The starting design is a 65-residue minibinder that lays its second helix and an extended N-terminal segment against the strands of a DUF4286 domain-containing protein from Bacteroidota.

Target: MNKPGTNEANSSRDEEVAIIYNLTVKVDPFIADRWLQWLLEEHAPEIVKTGCFTDFKVVRLLEVDDSEGPTFAIQYHAASKADYNRYNEIYAADMRKKSFDKWGDRFLAFRSVMQVVK

Starting binder: MLEFEISSNYSPEELKELIKKFMKENGIKNVKFTDEGFKLEISDISINMLIKLAIYIMKELKKKQ

Co-folded model of the target and the binder:
Amino acid sequence: MNKPGTNEANSSRDEEVAIIYNLTVKVDPFIADRWLQWLLEEHAPEIVKTGCFTDFKVVRLLEVDDSEGPTFAIQYHAASKADYNRYNEIYAADMRKKSFDKWGDRFLAFRSVMQVVK
Amino acid sequence: MLEFEISSNYSPEELKELIKKFMKENGIKNVKFTDEGFKLEISDISINMLIKLAIYIMKELKKKQ
């Protein structure tokens, strides 16, 4: 019986599209320095260590309302949609729980998913 | 159309009510809540409006404390 069955190449279109998993985070001003240090030294590296992302970048948003603390964007680069989907299905809930366990409601995060165009 | 998820310690019902009030006050009409908790689908939201929403939610959290 000839199965056309080993088709990783045929199923790889989503895997060939690079994805940025973006978190826009408003942070309480009283914790912002400690939160950023924790993010850069512990949390973001742990997320990359899942193997779902190749790196991360952190930026601070300018020209926005800072009256209730700074706003950062944390961008995790996934080589494929499949890698992002794996993170979202296996690891994301645990990583969110770690954030809430440490900081409670002192930050608010907006998650968005973006396709790399260039 | 941006799809995003808001992470907070509010109950799902409280958060949805706050978001609906904010959207009404700011004239944002193309908002869809999903059955998967706090996911929102919004077309044409600016980053500035998203930050205003965050500030609004955080101020309401402070009032409950």

On the binder's helix, Leu50, Leu53 and Ala54 cover target Phe110, while Ile51, Ile55 and Met58 gather around target Lys26. Binder Glu5 and Ser7 pair backbone to backbone with target Arg111 and Ala109, and Glu5 also forms salt bridges with target Arg96 and Arg111. All structures and effects here come from computational predictions of the interface, with nothing measured.

## Round 1: F4V + I55Q

No effect on affinity is expected from F4V + I55Q. The smaller Val4 still touches target Phe110. Gln55 hydrogen-bonds to target Lys26 but gives up Ile55's contact with target Asp65, possibly an even trade. The starting design remains the incumbent, the best so far.

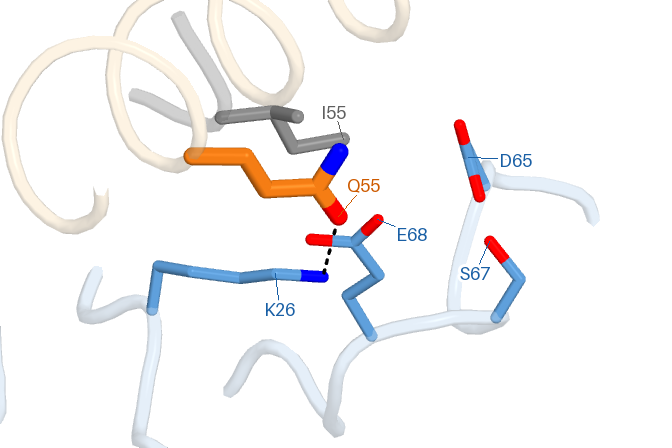
I55Q beside target Lys26, Asp65 and Glu68, with the old side chain gray, the new one orange and target residues blue. Throughout, dashed lines are the polar contacts of just the one model drawn; only those that persist from model to model count as bonds in the text.

## Round 2: I6H + L61R

The model suggests that I6H + L61R leaves affinity where it was. His6 loses the loop's hydrophobic contact with target Leu108 and Phe110, while Arg61 adds a hydrogen bond to the backbone of target Asp105. These may cancel, or neither may matter much.

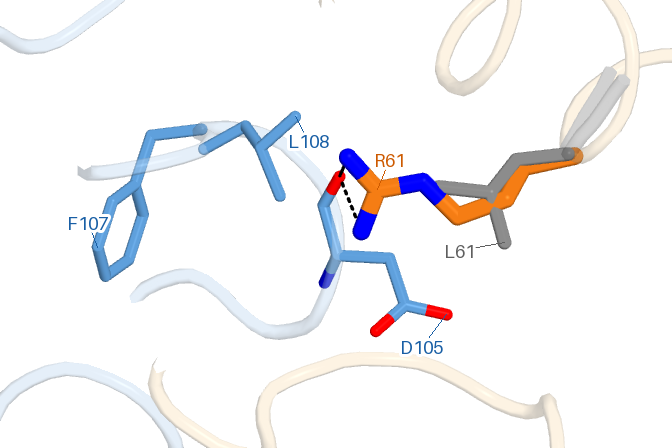
L61R near target Asp105, Phe107 and Leu108.

## Round 3: E5M + S8T

With E5M + S8T, predicted affinity is maintained. Met5 rests against target Arg111 without glutamate's salt bridges or backbone pairing, and position 8 stays peripheral. Those salt bridges seem to offer little net advantage over a nonpolar contact.

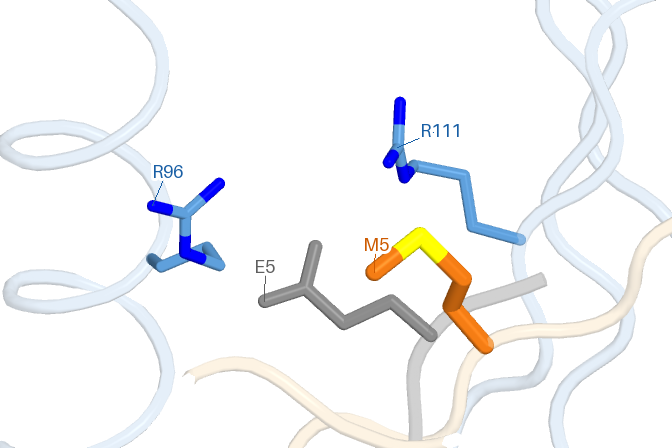
E5M with target Arg96 and Arg111.

## Round 4: I51L + L53F

The helix swaps I51L + L53F have no expected effect on affinity. Leu51 keeps target Val64 but loses target Lys26 and Thr71. Phe53 meets target Phe110 as leucine did, so the added ring finds no new partner.

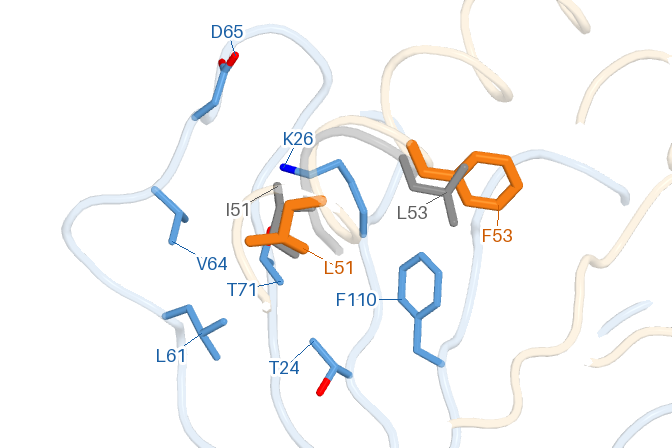
I51L + L53F among target Lys26, Val64, Thr71 and Phe110.

## Round 5: N9F + I47L + I55T

According to the model, N9F + I47L + I55T leaves affinity about the same. Positions 9 and 47 only graze the target beforehand, and their replacements make no lasting contact. Thr55 retains target Lys26, Asp65 and Glu68, suggesting that a small neutral residue can serve here.

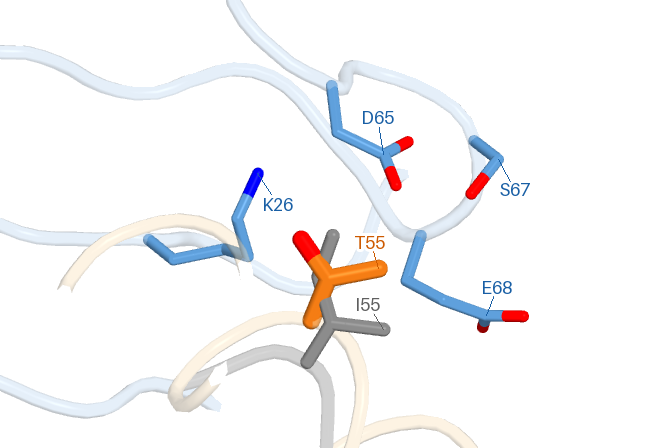
I55T facing target Lys26, Asp65 and Glu68.

## Round 6: S7I

Next is S7I, and predicted affinity holds steady. Ile7 keeps the backbone bond to target Ala109 and the contact with target Phe100, and adds packing against target Arg96 and Ala109. The contacts don't explain why this earns nothing.

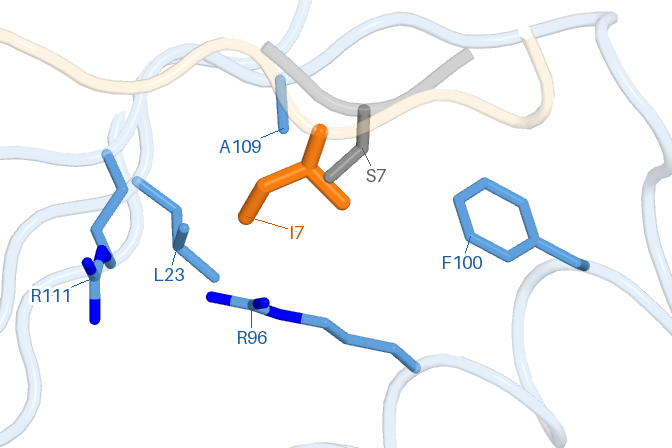
S7I near target Arg96, Phe100 and Ala109.

## Round 7: N9K + L61I

Expect no affinity change from N9K + L61I. Lys9 makes firmer contact with target Asp105 than asparagine did, though without a salt bridge, and Ile61 touches that aspartate as leucine did. The starting design is still the incumbent.

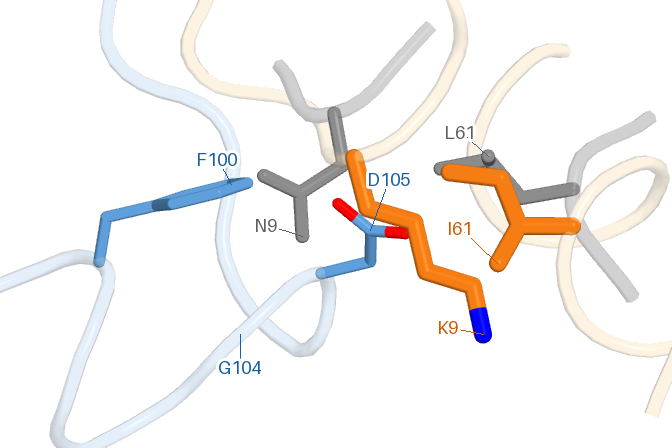
N9K + L61I with target Phe100, Gly104 and Asp105.

## Round 8: L2F + A54M

The model puts affinity higher after L2F + A54M. Phe2 reaches target Phe110 and Ser112, where leucine had no stable contact. Met54 keeps alanine's partners and extends to target Thr24, Val25 and Leu108. Both larger side chains plausibly fill space over the target's strands, though their contributions can't be separated. This becomes the incumbent.

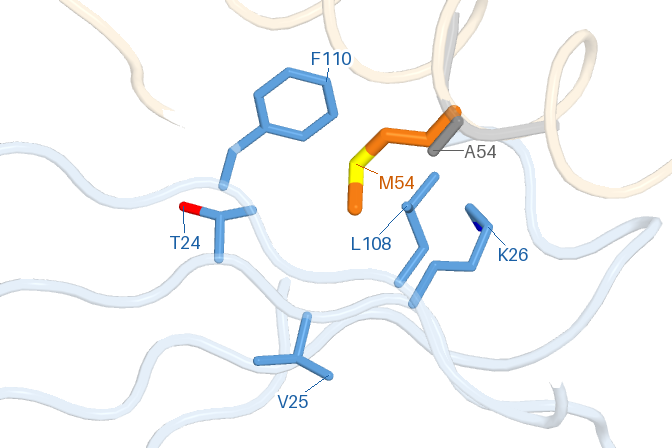
A54M against target Thr24, Val25, Lys26, Leu108 and Phe110.

## Round 9: M1N + E3L + E5I

With M1N + E3L + E5I, predicted affinity improves. Glu3 had a salt bridge and backbone bond with target Arg111, and Glu5 contacted target Tyr21 and Arg96. None of the new residues holds a steady contact, so direct interactions don't explain the gain. Removing the glutamates may let this segment settle differently. All three swaps carry forward.

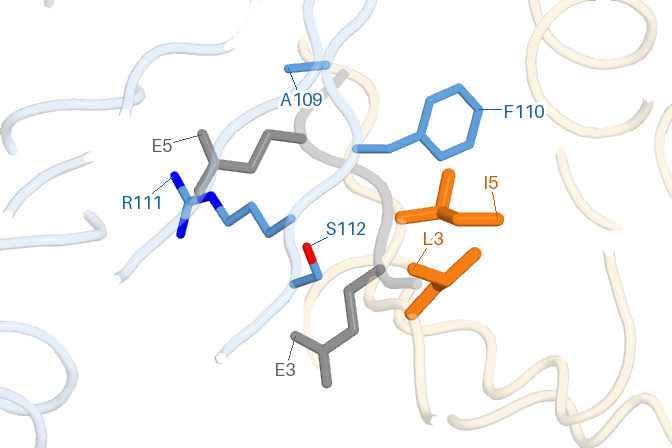
E3L + E5I near target Ala109 through Ser112, with the old binder laid onto the new pose.

## Round 10: K59R

The predicted effect of K59R on affinity is beneficial. Lysine simply lay against target Glu68, whereas arginine forms a salt bridge with it and hydrogen-bonds to target Ser67. Its broad guanidinium group probably spans this loop better at the same charge. Arg59 joins the incumbent.

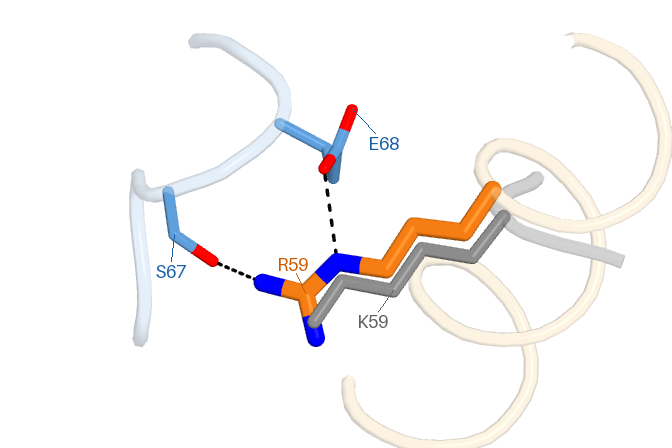
K59R beside target Ser67 and Glu68.

## Round 11: L3M + I5E + K62V

The model suggests that L3M + I5E + K62V leaves affinity far lower. By now the incumbent's strand sits in a different register: Phe2 pairs with the backbone of target Arg111, Leu3 touches target Phe110, and Ile5 touches target Leu108.

Glu5 instead bridges to target Arg96 and Arg111, the pose shifts, and Phe2's pairing disappears. Met3 hardly reaches the target, and Val62 loses lysine's salt bridge to target Glu68. Any of these could contribute.

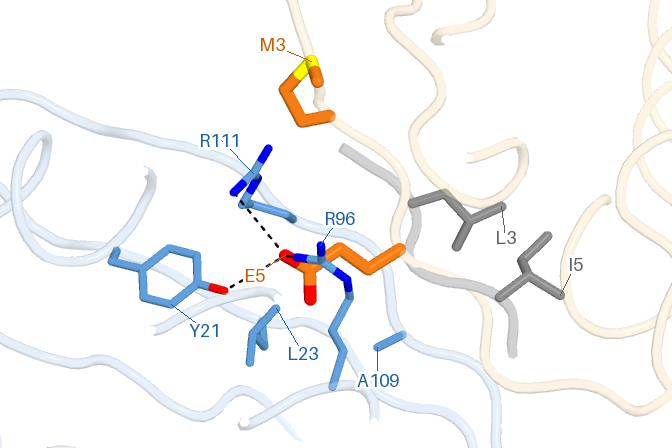
L3M + I5E near target Tyr21, Arg96 and Arg111, with the old binder superimposed on the new pose.

## Round 12: N1V + F2L + I55K

With N1V + F2L + I55K, predicted affinity worsens sharply. Val1 still touches target Phe110, while Leu2 keeps the backbone bond to target Arg111 but loses the ring's packing. Lys55 forms a salt bridge with target Asp65 and a hydrogen bond to target Ser67, yet leaves target Lys26, as does binder Ile51. Lost packing may outweigh the polar gains.

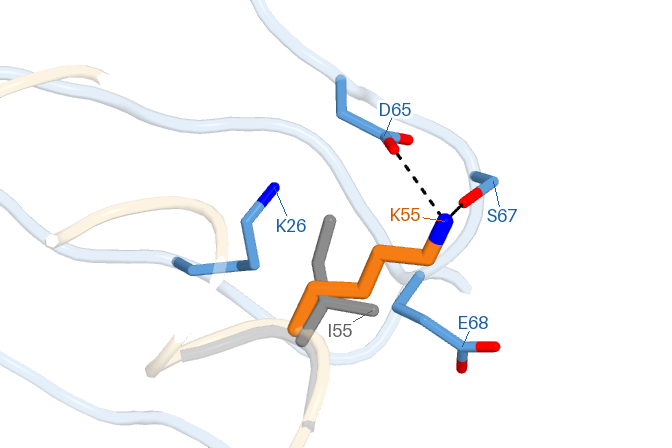
I55K among target Lys26, Asp65, Ser67 and Glu68.

## Round 13: F2Q + N9T + M54V

The expected effect of F2Q + N9T + M54V on affinity is strongly detrimental. Gln2 and Thr9 add hydrogen bonds to target Arg111 and Asp105, respectively, while Val54 loses methionine's reach to target Ala109. Surface hydrogen bonds compete with water and may not repay the lost nonpolar bulk. Valine is also a poorer helix former.

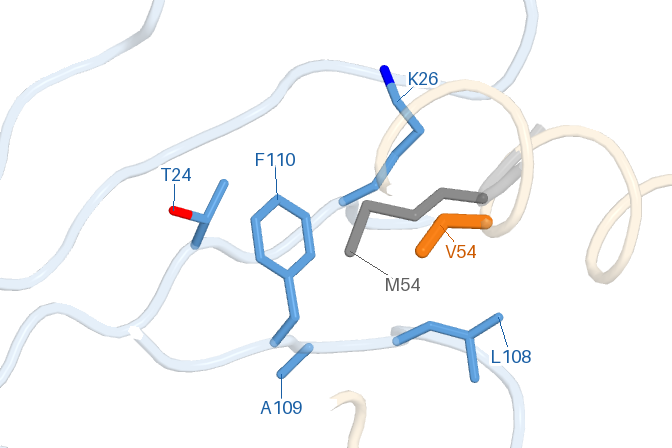
M54V near target Lys26, Leu108 and Ala109.

## Round 14: I5E

I5E alone leaves modelled affinity far lower. Position 5 abandons target Leu108 for salt bridges with target Arg96 and Arg111. Meanwhile Phe2 loses its hold on target Arg111, and Asn1 leaves target Phe110. The likely reading is that glutamate draws the strand out of its better register, and this could account for much of round 11.

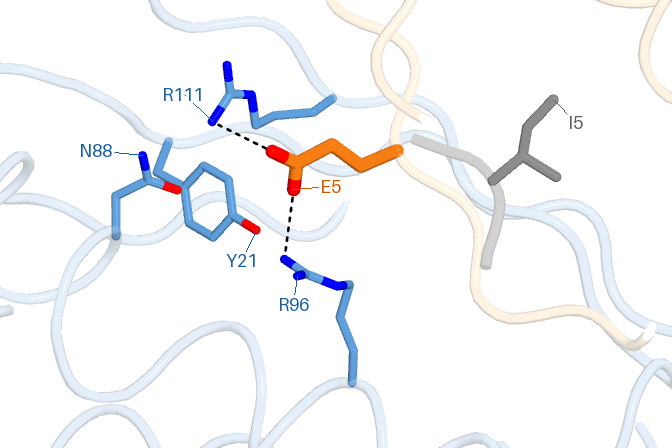
I5E with target Arg96 and Arg111, the old binder overlaid on the new pose.

## Round 15: N1E + F38K + L61K

After N1E + F38K + L61K, predicted affinity worsens. Glu1 loses target Phe110, Lys38 loses phenylalanine's faint touch on target Arg96, and Lys61 stays against target Asp105. The pose moves and Phe2's backbone pairing goes again, though no single swap can be blamed.

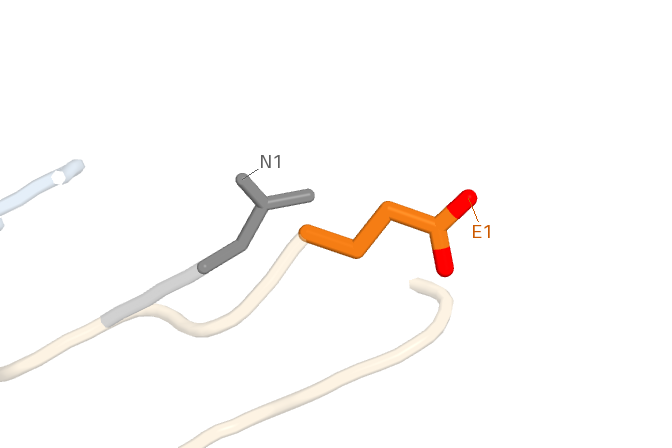
N1E with the old binder laid onto the new pose and no target residue close enough to draw.

## Round 16: F4Y + Q65R

F4Y + Q65R is expected to benefit affinity. Tyr4 keeps phenylalanine's contacts with target Arg96, Ala109 and Arg111 and adds target Phe100. At the C terminus, where glutamine had no steady partner, Arg65 forms salt bridges with target Asp28 and Asp105 and bonds to the latter's backbone, despite the like charge of target Arg106 nearby. Either swap could drive the gain, and both enter the incumbent.

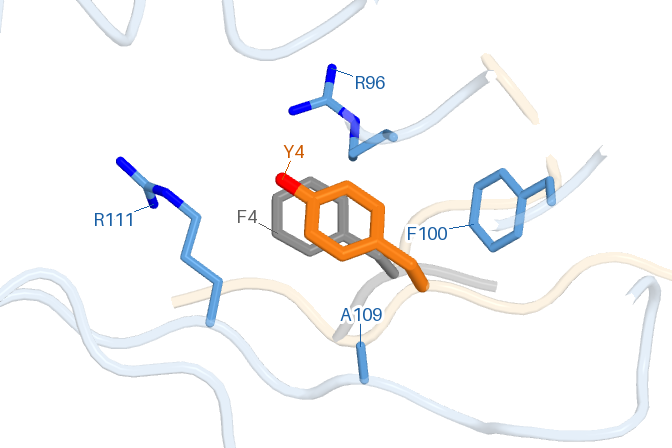
F4Y among target Arg96, Phe100, Ala109 and Arg111.

## Round 17: I5E + I55N

The model puts affinity lower after I5E + I55N. Asn55 adds hydrogen bonds to target Lys26 and Asp65, where isoleucine only packed. However, Glu5 leaves target Leu108 and takes over Phe2's backbone pairing with target Arg111, while Ser7 pairs with target Ala109. This return to the starting register probably explains the loss.

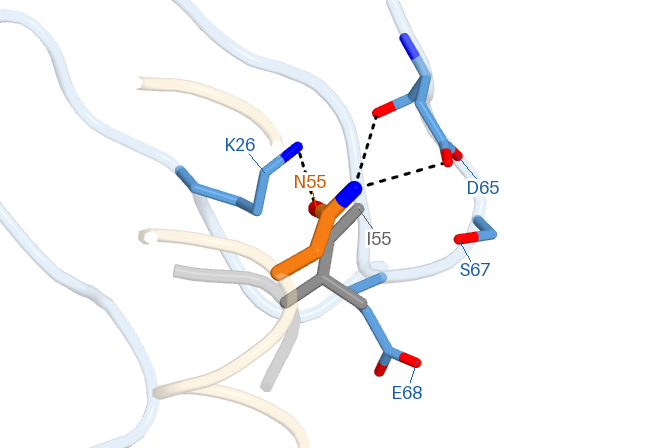
I55N beside target Lys26, Asp65 and Glu68.

## Round 18: S7I

S7I comes up again, and predicted affinity worsens. Serine and isoleucine both merely brush target Asp105, so the contacts say little. In round 6, where this swap was neutral, position 7 lay against target Phe100. A hydrophobic side chain may now have too little to bury against.

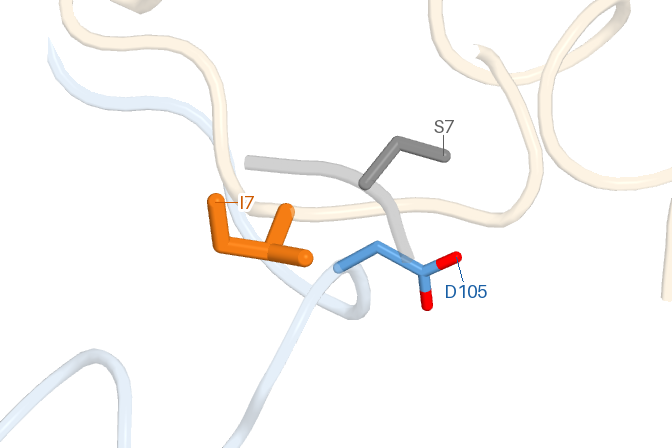
S7I near target Asp105.

## Round 19: I5E + M54A

The computed effect of I5E + M54A on affinity is strongly detrimental. Both positions lose target Leu108, although Ala54 retains target Lys26 and Phe110. Glu5 pairs with target Arg111 and the strand slips toward its starting register. Thinner helix packing may compound that disruption, and the incumbent stands.

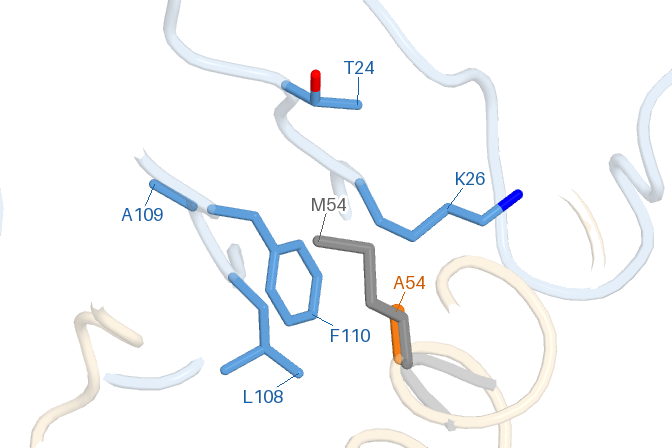
M54A facing target Lys26, Leu108 and Phe110.

## What this target wants

The best design is the round 16 incumbent, carrying M1N + L2F + E3L + F4Y + E5I + A54M + K59R + Q65R. It is predicted to bind far better than the start, with a confidently modelled interface.

Final binder: NFLYIISSNYSPEELKELIKKFMKENGIKNVKFTDEGFKLEISDISINMLIKLMIYIMRELKKKR

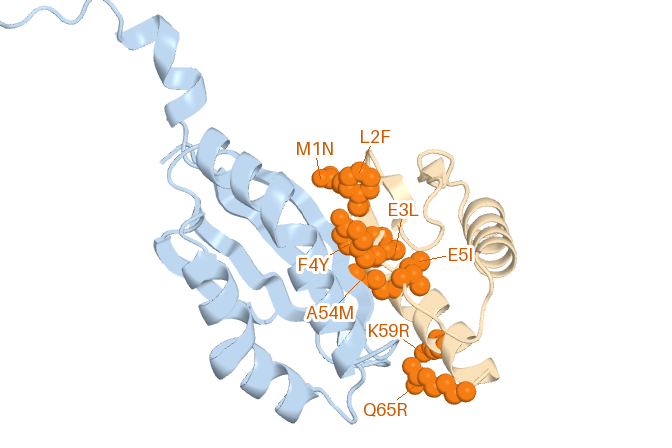
The final complex, with the target pale blue, the binder pale orange and side chains that differ from the start as orange spheres.

The predictions favor a binder strand that pairs with target Arg111 and Ala109 through positions 2 and 4. Aromatics there lie against target Arg111, with Tyr4 also reaching target Arg96 and Phe100, while hydrophobic Leu3 and Ile5 cover target Phe110 and Leu108.

On the helix, they favor nonpolar coverage of target Lys26, Leu108 and Phe110 by Leu50, Ile51, Ile57, Met58 and a long side chain such as Met54. Position 55 keeps isoleucine, although neutral polar residues were tolerated in early combinations. Positive charge fits at the rim, with Arg59 and Lys62 at target Glu68 and Arg65 at target Asp28 and Asp105.

The clearest thing to avoid is glutamate at binder position 5, however inviting the target's arginines look. Isoleucine at 7 is also disfavored in the final register, as are the combinations that shrink Phe2 or Met54. In these predictions, new salt bridges and hydrogen bonds help only when the strand pairing and hydrophobic packing survive.